# Mutating a minibinder against a RelE/ParE family toxin

The starting design is a 65-residue minibinder that rests its strands and loops against its target, a RelE/ParE family toxin from a type II toxin-antitoxin system. All structures and binding effects here are computed, not measured, and may be mistaken.

Target sequence: MKFDFHEEAEKEFFATIEYYEECQIGLGLRFSKEVYATIQRICEYPHAWSQIDPKTRRCLTTRFPYGILYRITENKILIMAVMNLFRKPGYWKNR

Starting binder: QINYKDYNGPVQFFDADDLSEDNIKKIIENGEGTEFTDEDGFDWVVYEVIEEGDTFKAQANLIKR

In silico complex, binder last:
Amino acid sequence: MKFDFHEEAEKEFFATIEYYEECQIGLGLRFSKEVYATIQRICEYPHAWSQIDPKTRRCLTTRFPYGILYRITENKILIMAVMNLFRKPGYWKNR
Amino acid sequence: QINYKDYNGPVQFFDADDLSEDNIKKIIENGEGTEFTDEDGFDWVVYEVIEEGDTFKAQANLIKR
Repeated sequence: MKFDFHEEAEKEFFATIEYYEECQIGLGLRFSKEVYATIQRICEYPHAWSQIDPKTRRCLTTRFPYGILYRITENKILIMAVMNLFRKPGYWKNR
Repeated sequence: QINYKDYNGPVQFFDADDLSEDNIKKIIENGEGTEFTDEDGFDWVVYEVIEEGDTFKAQANLIKR
């Protein structure tokens, strides 16, 4: 299945990459690779991951404390958030 | 029970597949406060270790410089 980013999720993703690179060179690259690997698992098994509301599912990254929130449309995955698990849930619902 | 809060710096989770056998042994033996270097040369300090049956997981914070 193909995927796309919601505009705000894409901004969130790139801002987080920048944050990790500022912490240590190379860590942002590791983060981005893990996010794409998580998205690949979502696209491969779209219905395998837990629902967090009636239309939204969450797949966790493995090494970083992040959840990839997504919705399934007719023929693609829409990434709704690249969410830090320490952040209050629900901010993405307006997207 | 893990209490997650905003830390000064990044948090990562490591399982047995993420770590060398020597690092796993060191972390299991010494627990919280253990310092280790991962496969890419990043340095970490263990915050918590969870060992349940065959499952191993360590939560660690990046050591800057």

The binder's Pro10, Phe42 and Leu62 gather around target Leu27. Its first strand lies along target Arg63, Phe64 and Pro65, with a backbone hydrogen bond between binder Phe13 and that arginine. Binder Asp18 forms a salt bridge with target Arg63, while binder Asp38 and Asp40 pair with target Arg30. Each variant is built from the working design, the best so far, and compared with it.

## D18N/L62E

True or false: D18N/L62E is predicted to favor binding? False; it strongly disfavors it, and no reliable pose emerges. The mutations remove binder Asp18's charge beside target Arg63 and put a carboxylate where binder Leu62 met target Cys23 and Leu27. Either could be costly.

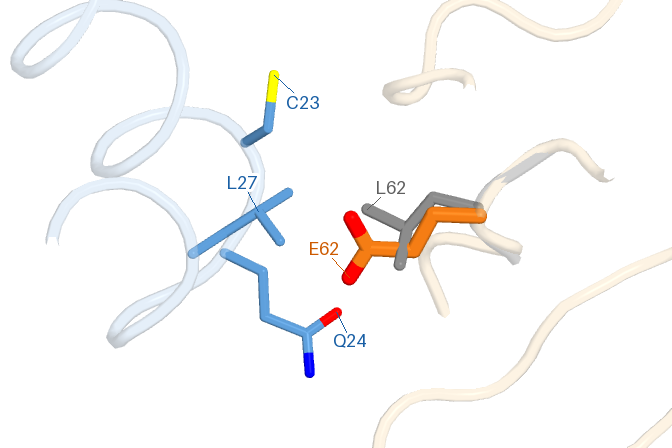
L62E, overlaid on the earlier pose, with the old side chain gray, the new one orange, and target Cys23, Gln24 and Leu27 blue. Here and below, any dashes link polar atoms that lie close in one sampled model; some don't hold up in repeat predictions, and the text doesn't count them.

## D17S

Does D17S improve predicted binding, or is it a liability? It improves binding and joins the working design. Neither aspartate nor serine at this binder loop position steadily touches the target, and binder Phe13 loses its packing against target Phe64, so the contacts do not explain the gain.

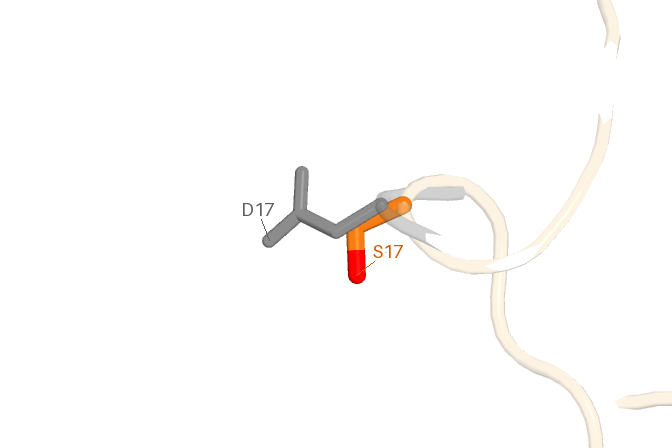
D17S, with no target residue near enough to draw.

## V11H/Q12L

Is the modelled effect of V11H/Q12L on affinity enhancing, neutral or detrimental? Highly detrimental. In the binder's first strand, His11 only grazes the target, as valine did. Binder Leu12 still lies against target Arg63 and Phe64 but lacks glutamine's hydrogen bond to target Arg30. Binder Glu39 gains a salt bridge to that arginine, and binder Asp18 trades packing for a backbone hydrogen bond to target Arg63. These mixed changes leave the cause unclear.

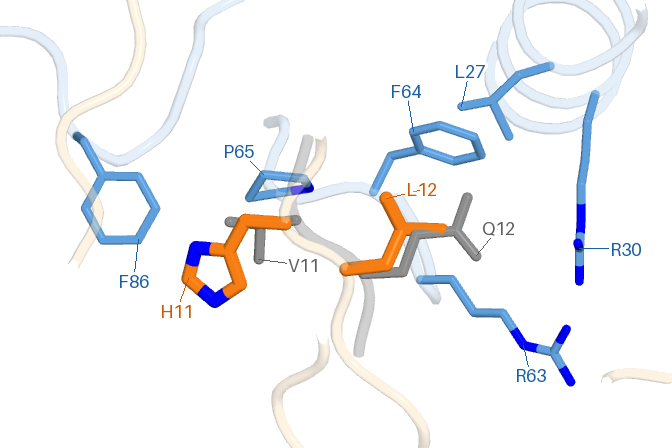
V11H/Q12L beside target Arg30, Arg63, Phe64 and Pro65.

## P10Y/F42Q/L62A

Say we introduce P10Y/F42Q/L62A: is the prediction a gain, a loss or no real change? A large loss, without a dependable pose. Binder Pro10 sat against target Tyr20, Cys23 and Leu27, with binder Phe42 and Leu62 covering the same region. Enlarging the first, making the second polar and shortening the third probably spoils this largely nonpolar fit.

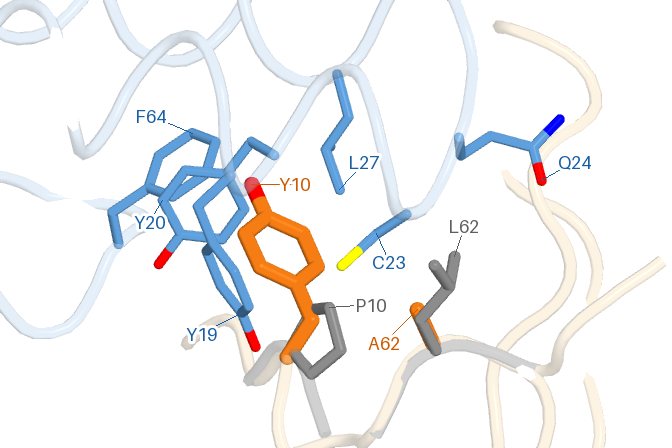
P10Y and L62A, overlaid on the earlier pose near target Tyr20, Cys23 and Leu27.

## K5Y/D38G

With K5Y/D38G, is the binder expected to hold on any differently? Yes, far less well, and its placement becomes uncertain. Binder Lys5, in a loop, had no steady contact, whereas binder Asp38 bridged to target Arg30 and Arg63. Glycine removes that charge and may loosen the second strand, though the tyrosine could also contribute.

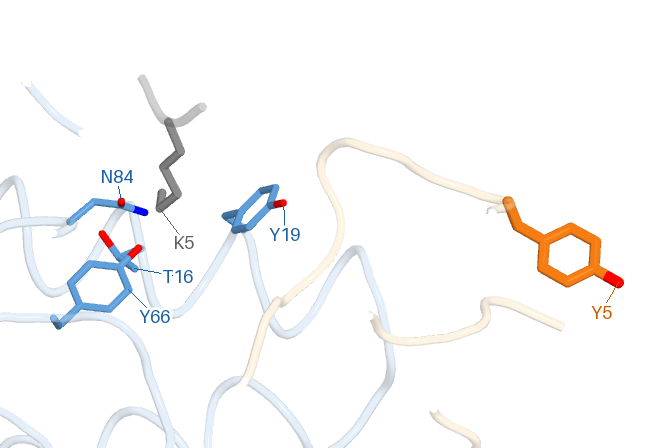
K5Y, overlaid on the earlier pose near target Thr16, Tyr19, Tyr66 and Asn84.

## D40E/F42S/Y47F

True or false: D40E/F42S/Y47F favors modelled binding? False; it heavily disfavors it, leaving no clear pose. Glutamate keeps the charge that binder Asp40 offered target Arg30 but extends its reach. Serine removes binder Phe42's ring from target Gln24, Gly26, Leu27 and Arg30, a plausible cost. Binder Tyr47 had no lasting contact.

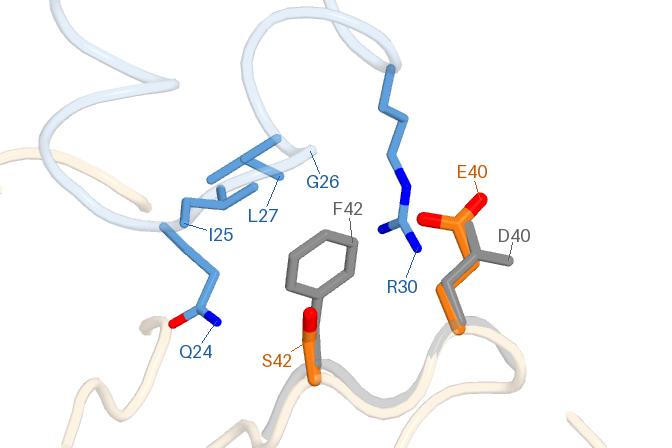
D40E and F42S, overlaid on the earlier pose near target Gln24, Leu27 and Arg30.

## Y7L/P10L/E39K/D40N

Is Y7L/P10L/E39K/D40N a predicted improvement or a liability? A serious liability, with no trustworthy pose. In the binder's loops, Tyr7 made no steady contact, Pro10 fitted against the target helix, and Glu39 and Asp40 paired with target Arg63 and Arg30, respectively. Reversing one negative charge and erasing another likely suits those arginines poorly.

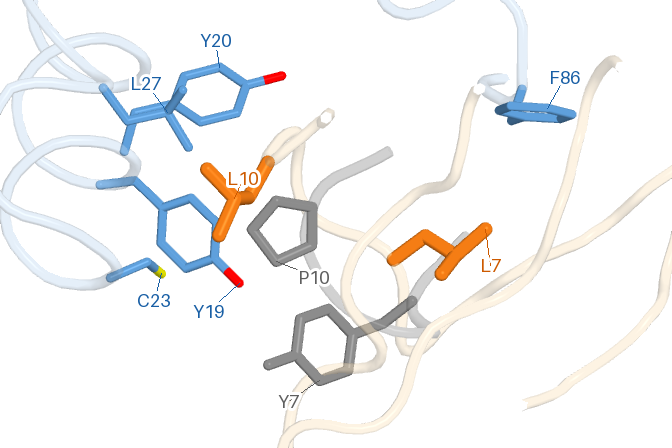
Y7L and P10L with target Tyr20, Cys23, Leu27 and Phe86.

## F42L

How would you classify the computed effect of F42L: enhancing, neutral or detrimental? Severely detrimental; the binder has no convincing placement. This lone mutation isolates binder Phe42, which reaches from the third strand across target Gln24, Gly26, Leu27 and Arg30. Leucine is hydrophobic too, so the broad, flat ring seems to matter, perhaps because it can lie close over the target's glycine.

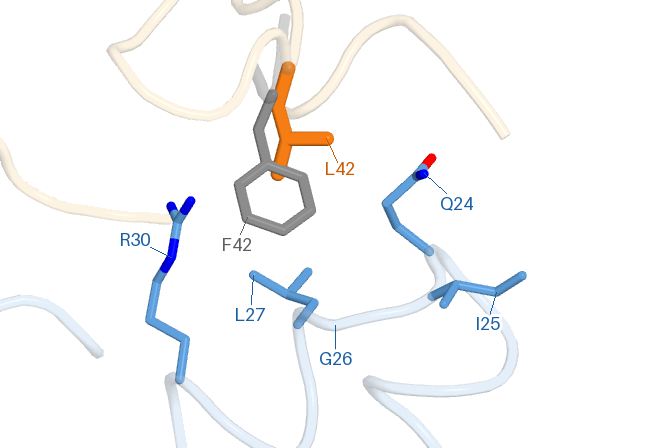
F42L with target Gln24, Gly26, Leu27 and Arg30.

## N3I/P10Y/L62Y

Suppose the binder carries N3I/P10Y/L62Y: gain, loss or no change in predicted binding? A steep loss, and the pose is unresolved. Binder Asn3 had no steady partner, but binder Pro10 and Leu62 both touched target Cys23. Two bulky tyrosines may crowd that spot.

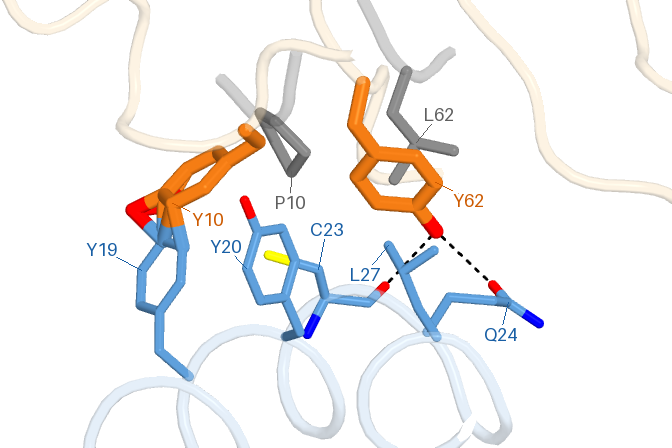
P10Y and L62Y with target Tyr20, Cys23 and Leu27.

## I24V/Q59L

If we swap in I24V/Q59L, does the modelled grip change? Yes, the binder holds on better, and both mutations are kept. Binder positions 24, in the helix, and 59, in the fourth strand, have no steady target contact before or after. Binder Asp18 stops packing against target Arg63, which offers no evident reason for the improvement.

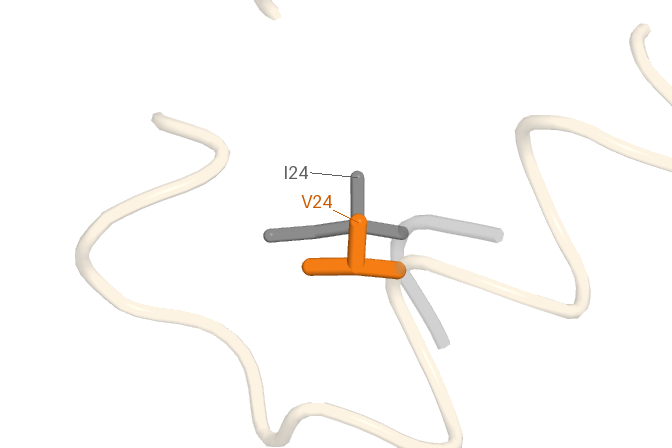
I24V, with no target residue within drawing range.

## G9Y/F13Y/F42V

True or false: G9Y/F13Y/F42V is expected to favor binding? False; it sharply disfavors it, and no firm pose results. Binder Gly9, which brushed target Tyr19, gains a large ring, and binder Phe13, against target Pro65, gains a hydroxyl. Losing binder Phe42's ring could suffice, judging by F42L, but the effects are not separated.

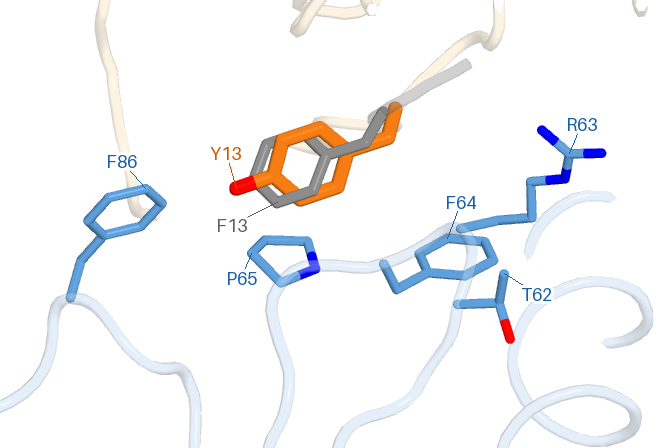
F13Y with target Arg63, Phe64, Pro65 and Phe86.

## N8D/D18S/Y47I/K64I

Does N8D/D18S/Y47I/K64I help or hinder predicted binding? It helps, and this becomes the working design. Binder Ser18 hydrogen-bonds to target Arg63, including through the backbone, where aspartate had only skimmed it. Binder positions 8 and 47 remain without steady contacts. Binder Ile64 touches target Cys23 less than lysine did, and binder Leu62 stops packing there, while binder Tyr4 gains target Lys88. The hydrogen bonds may contribute, but no single mutation can be credited.

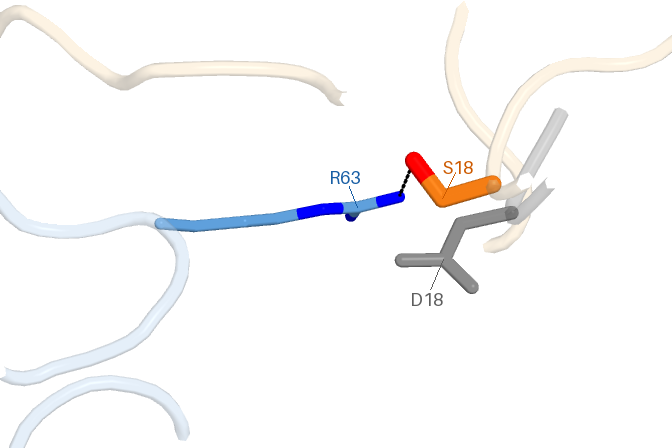
D18S beside target Arg63.

## I2L/V11W/F14I/D40A

Is I2L/V11W/F14I/D40A enhancing, neutral or detrimental for computed affinity? Strongly detrimental, with no reliable pose. Binder Ile2 lacked steady contact, while binder Val11 and Phe14 rested on target Phe86 and Arg63, respectively. Reshaping that strand could hurt, as could deleting binder Asp40's salt bridge to target Arg30.

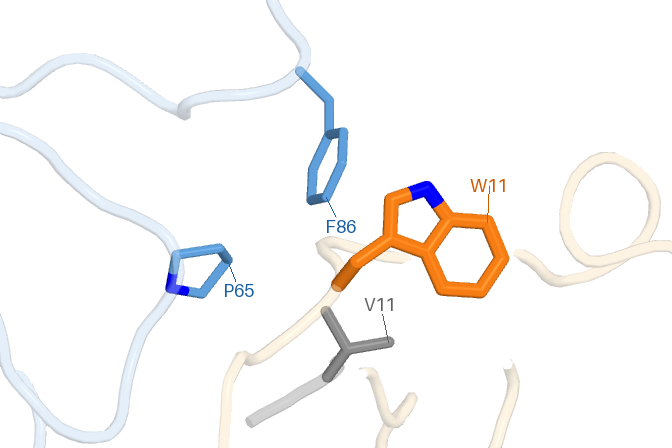
V11W with target Pro65 and Phe86.

## K5R/D38N/D40L

Say we build in K5R/D38N/D40L: gain, loss or no real change? A large predicted loss, with the binder's position in doubt. Binder Lys5 only brushed target Phe86, but binder Asp38 and Asp40 both formed salt bridges with target Arg30. Neutralizing both plausibly leaves that positive charge poorly compensated.

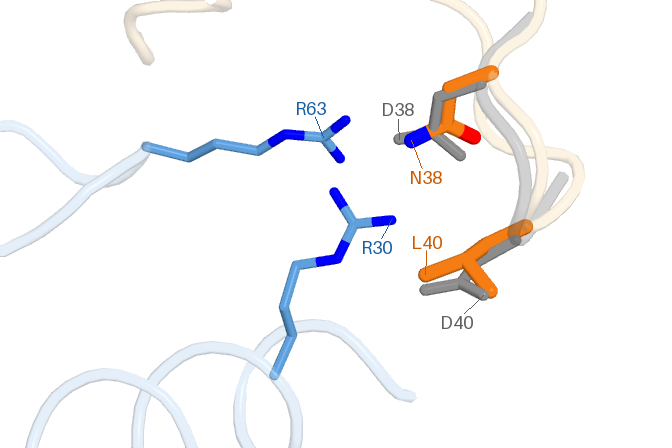
D38N and D40L, overlaid on the earlier pose near target Arg30 and Arg63.

## Q12L/L62M

Does Q12L/L62M alter the binder's predicted hold? Yes, it weakens greatly, and no clear pose remains. Leucine cannot make binder Gln12's hydrogen bond to target Arg30, and a longer, flexible methionine replaces binder Leu62, which lightly touched target Cys23, Gln24 and Leu27. These contacts do not reveal which change matters.

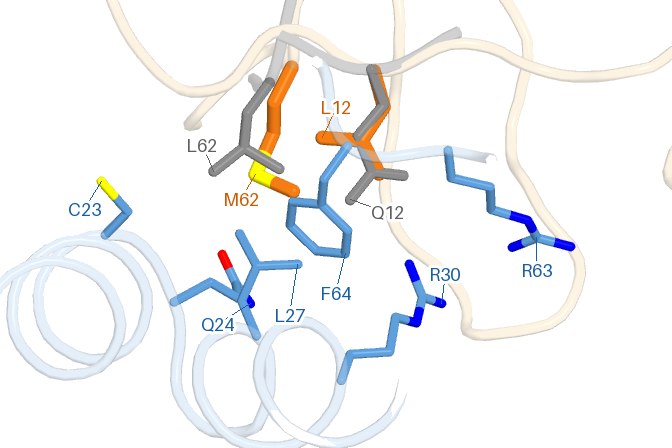
Q12L/L62M with target Cys23, Leu27, Arg30, Arg63 and Phe64.

## Y7F/P10Y/Q12F

True or false: Y7F/P10Y/Q12F favors computed binding? False; it disfavors it by a wide margin, without a settled pose. Binder Tyr7, now against target Phe86, loses its hydroxyl. New rings replace binder Pro10 at the target helix and binder Gln12 beside target Arg63 and Phe64, and may be too bulky there.

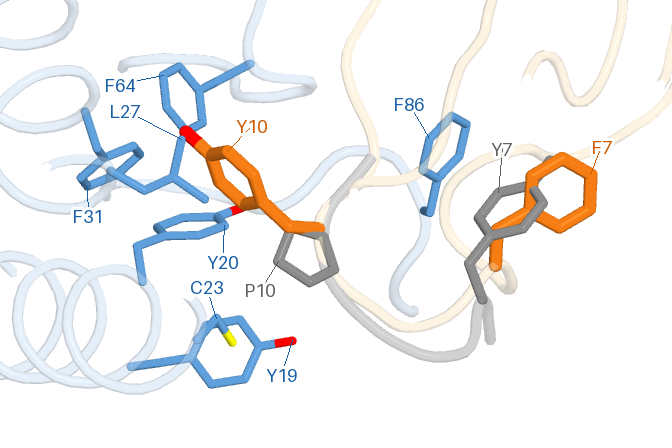
Y7F and P10Y, overlaid on the earlier pose near target Tyr20, Cys23, Leu27 and Phe86.

## Q12L/S18D/I64V

Does Q12L/S18D/I64V improve modelled binding, or is it a liability? It improves binding, and all three mutations carry forward. Binder Leu12 gives up the hydrogen bond to target Arg30 but stays against target Arg63 and Phe64. Binder Asp18 keeps a backbone hydrogen bond to target Arg63, and binder Val64 grazes target Cys23 and Gln24.

Elsewhere, binder Ile2, Phe13 and Trp44 gain contacts with target Asn84, Arg63 and Leu27, respectively, while binder Tyr4, Tyr7 and Phe42 lose theirs with target Lys88, Phe86 and Arg30. Q12L also appeared in two much poorer variants, which suggests that its companions matter.

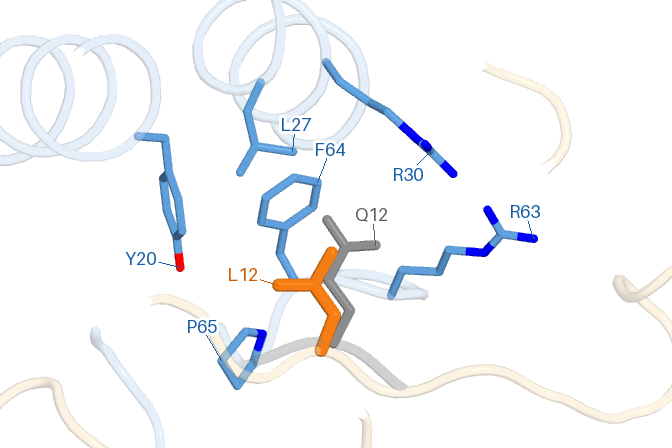
Q12L with target Leu27, Arg30, Arg63 and Phe64.

## P10R/F14L/L62I

Would you class the predicted effect of P10R/F14L/L62I as enhancing, neutral or detrimental? Very detrimental, with no dependable pose. A long, charged arginine replaces binder Pro10 against target Tyr20, Cys23 and Leu27, probably a poor match. Binder Phe14 also loses its ring beside target Arg63, and binder Leu62 changes branching beside target Cys23.

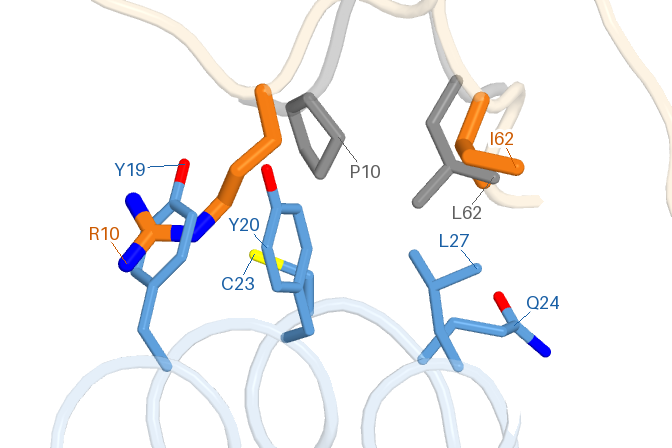
P10R and L62I, overlaid on the earlier pose near target Tyr20, Cys23 and Leu27.

## The final design

The best design overall is the Q12L/S18D/I64V variant. Relative to the start it carries N8D/Q12L/D17S/I24V/Y47I/Q59L/K64V, with binder Asp18 restored. It is predicted to bind far better, through a confidently modelled interface.

Final binder: QINYKDYDGPVLFFDASDLSEDNVKKIIENGEGTEFTDEDGFDWVVIEVIEEGDTFKALANLIVR

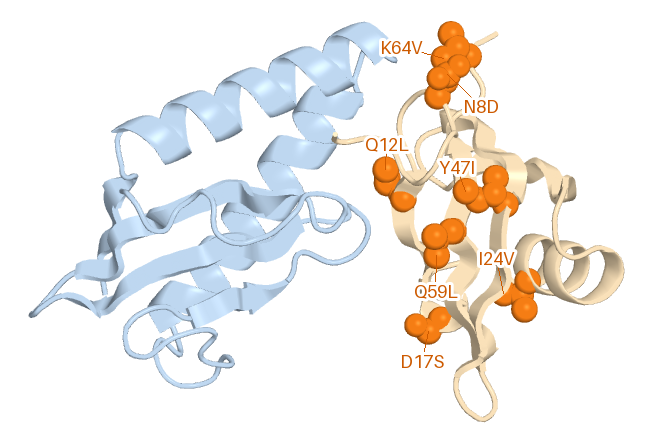
The final complex, with the target pale blue, the binder pale orange and side chains that differ from the start as orange spheres.

## What this target wants

The predictions favor closely fitted nonpolar side chains around target Leu27. The clearest case is an aromatic ring at binder position 42, where even leucine falls far short. Binder Pro10, Trp44 and Leu62 complete this patch. Every replacement of binder Pro10 or Leu62 fares badly, though always alongside other mutations.

Along target Arg63 to Pro65, the favored binder offers a strand with a backbone hydrogen bond from Phe13 and packing from Leu12, Phe13 and Phe14. Binder Ile2 and Tyr4 extend the interface to target Asn84 and Phe86. Acidic side chains suit the arginines, with binder Glu39 meeting target Arg63 and binder Asp40 meeting target Arg30.

The predictions argue against shrinking binder Phe42 and, less directly, against bulk or charge at binder positions 10 and 62, large rings at 11, or stripping acids from 38 to 40. Every improved variant leaves those positions intact and changes at least one residue with little or no target contact.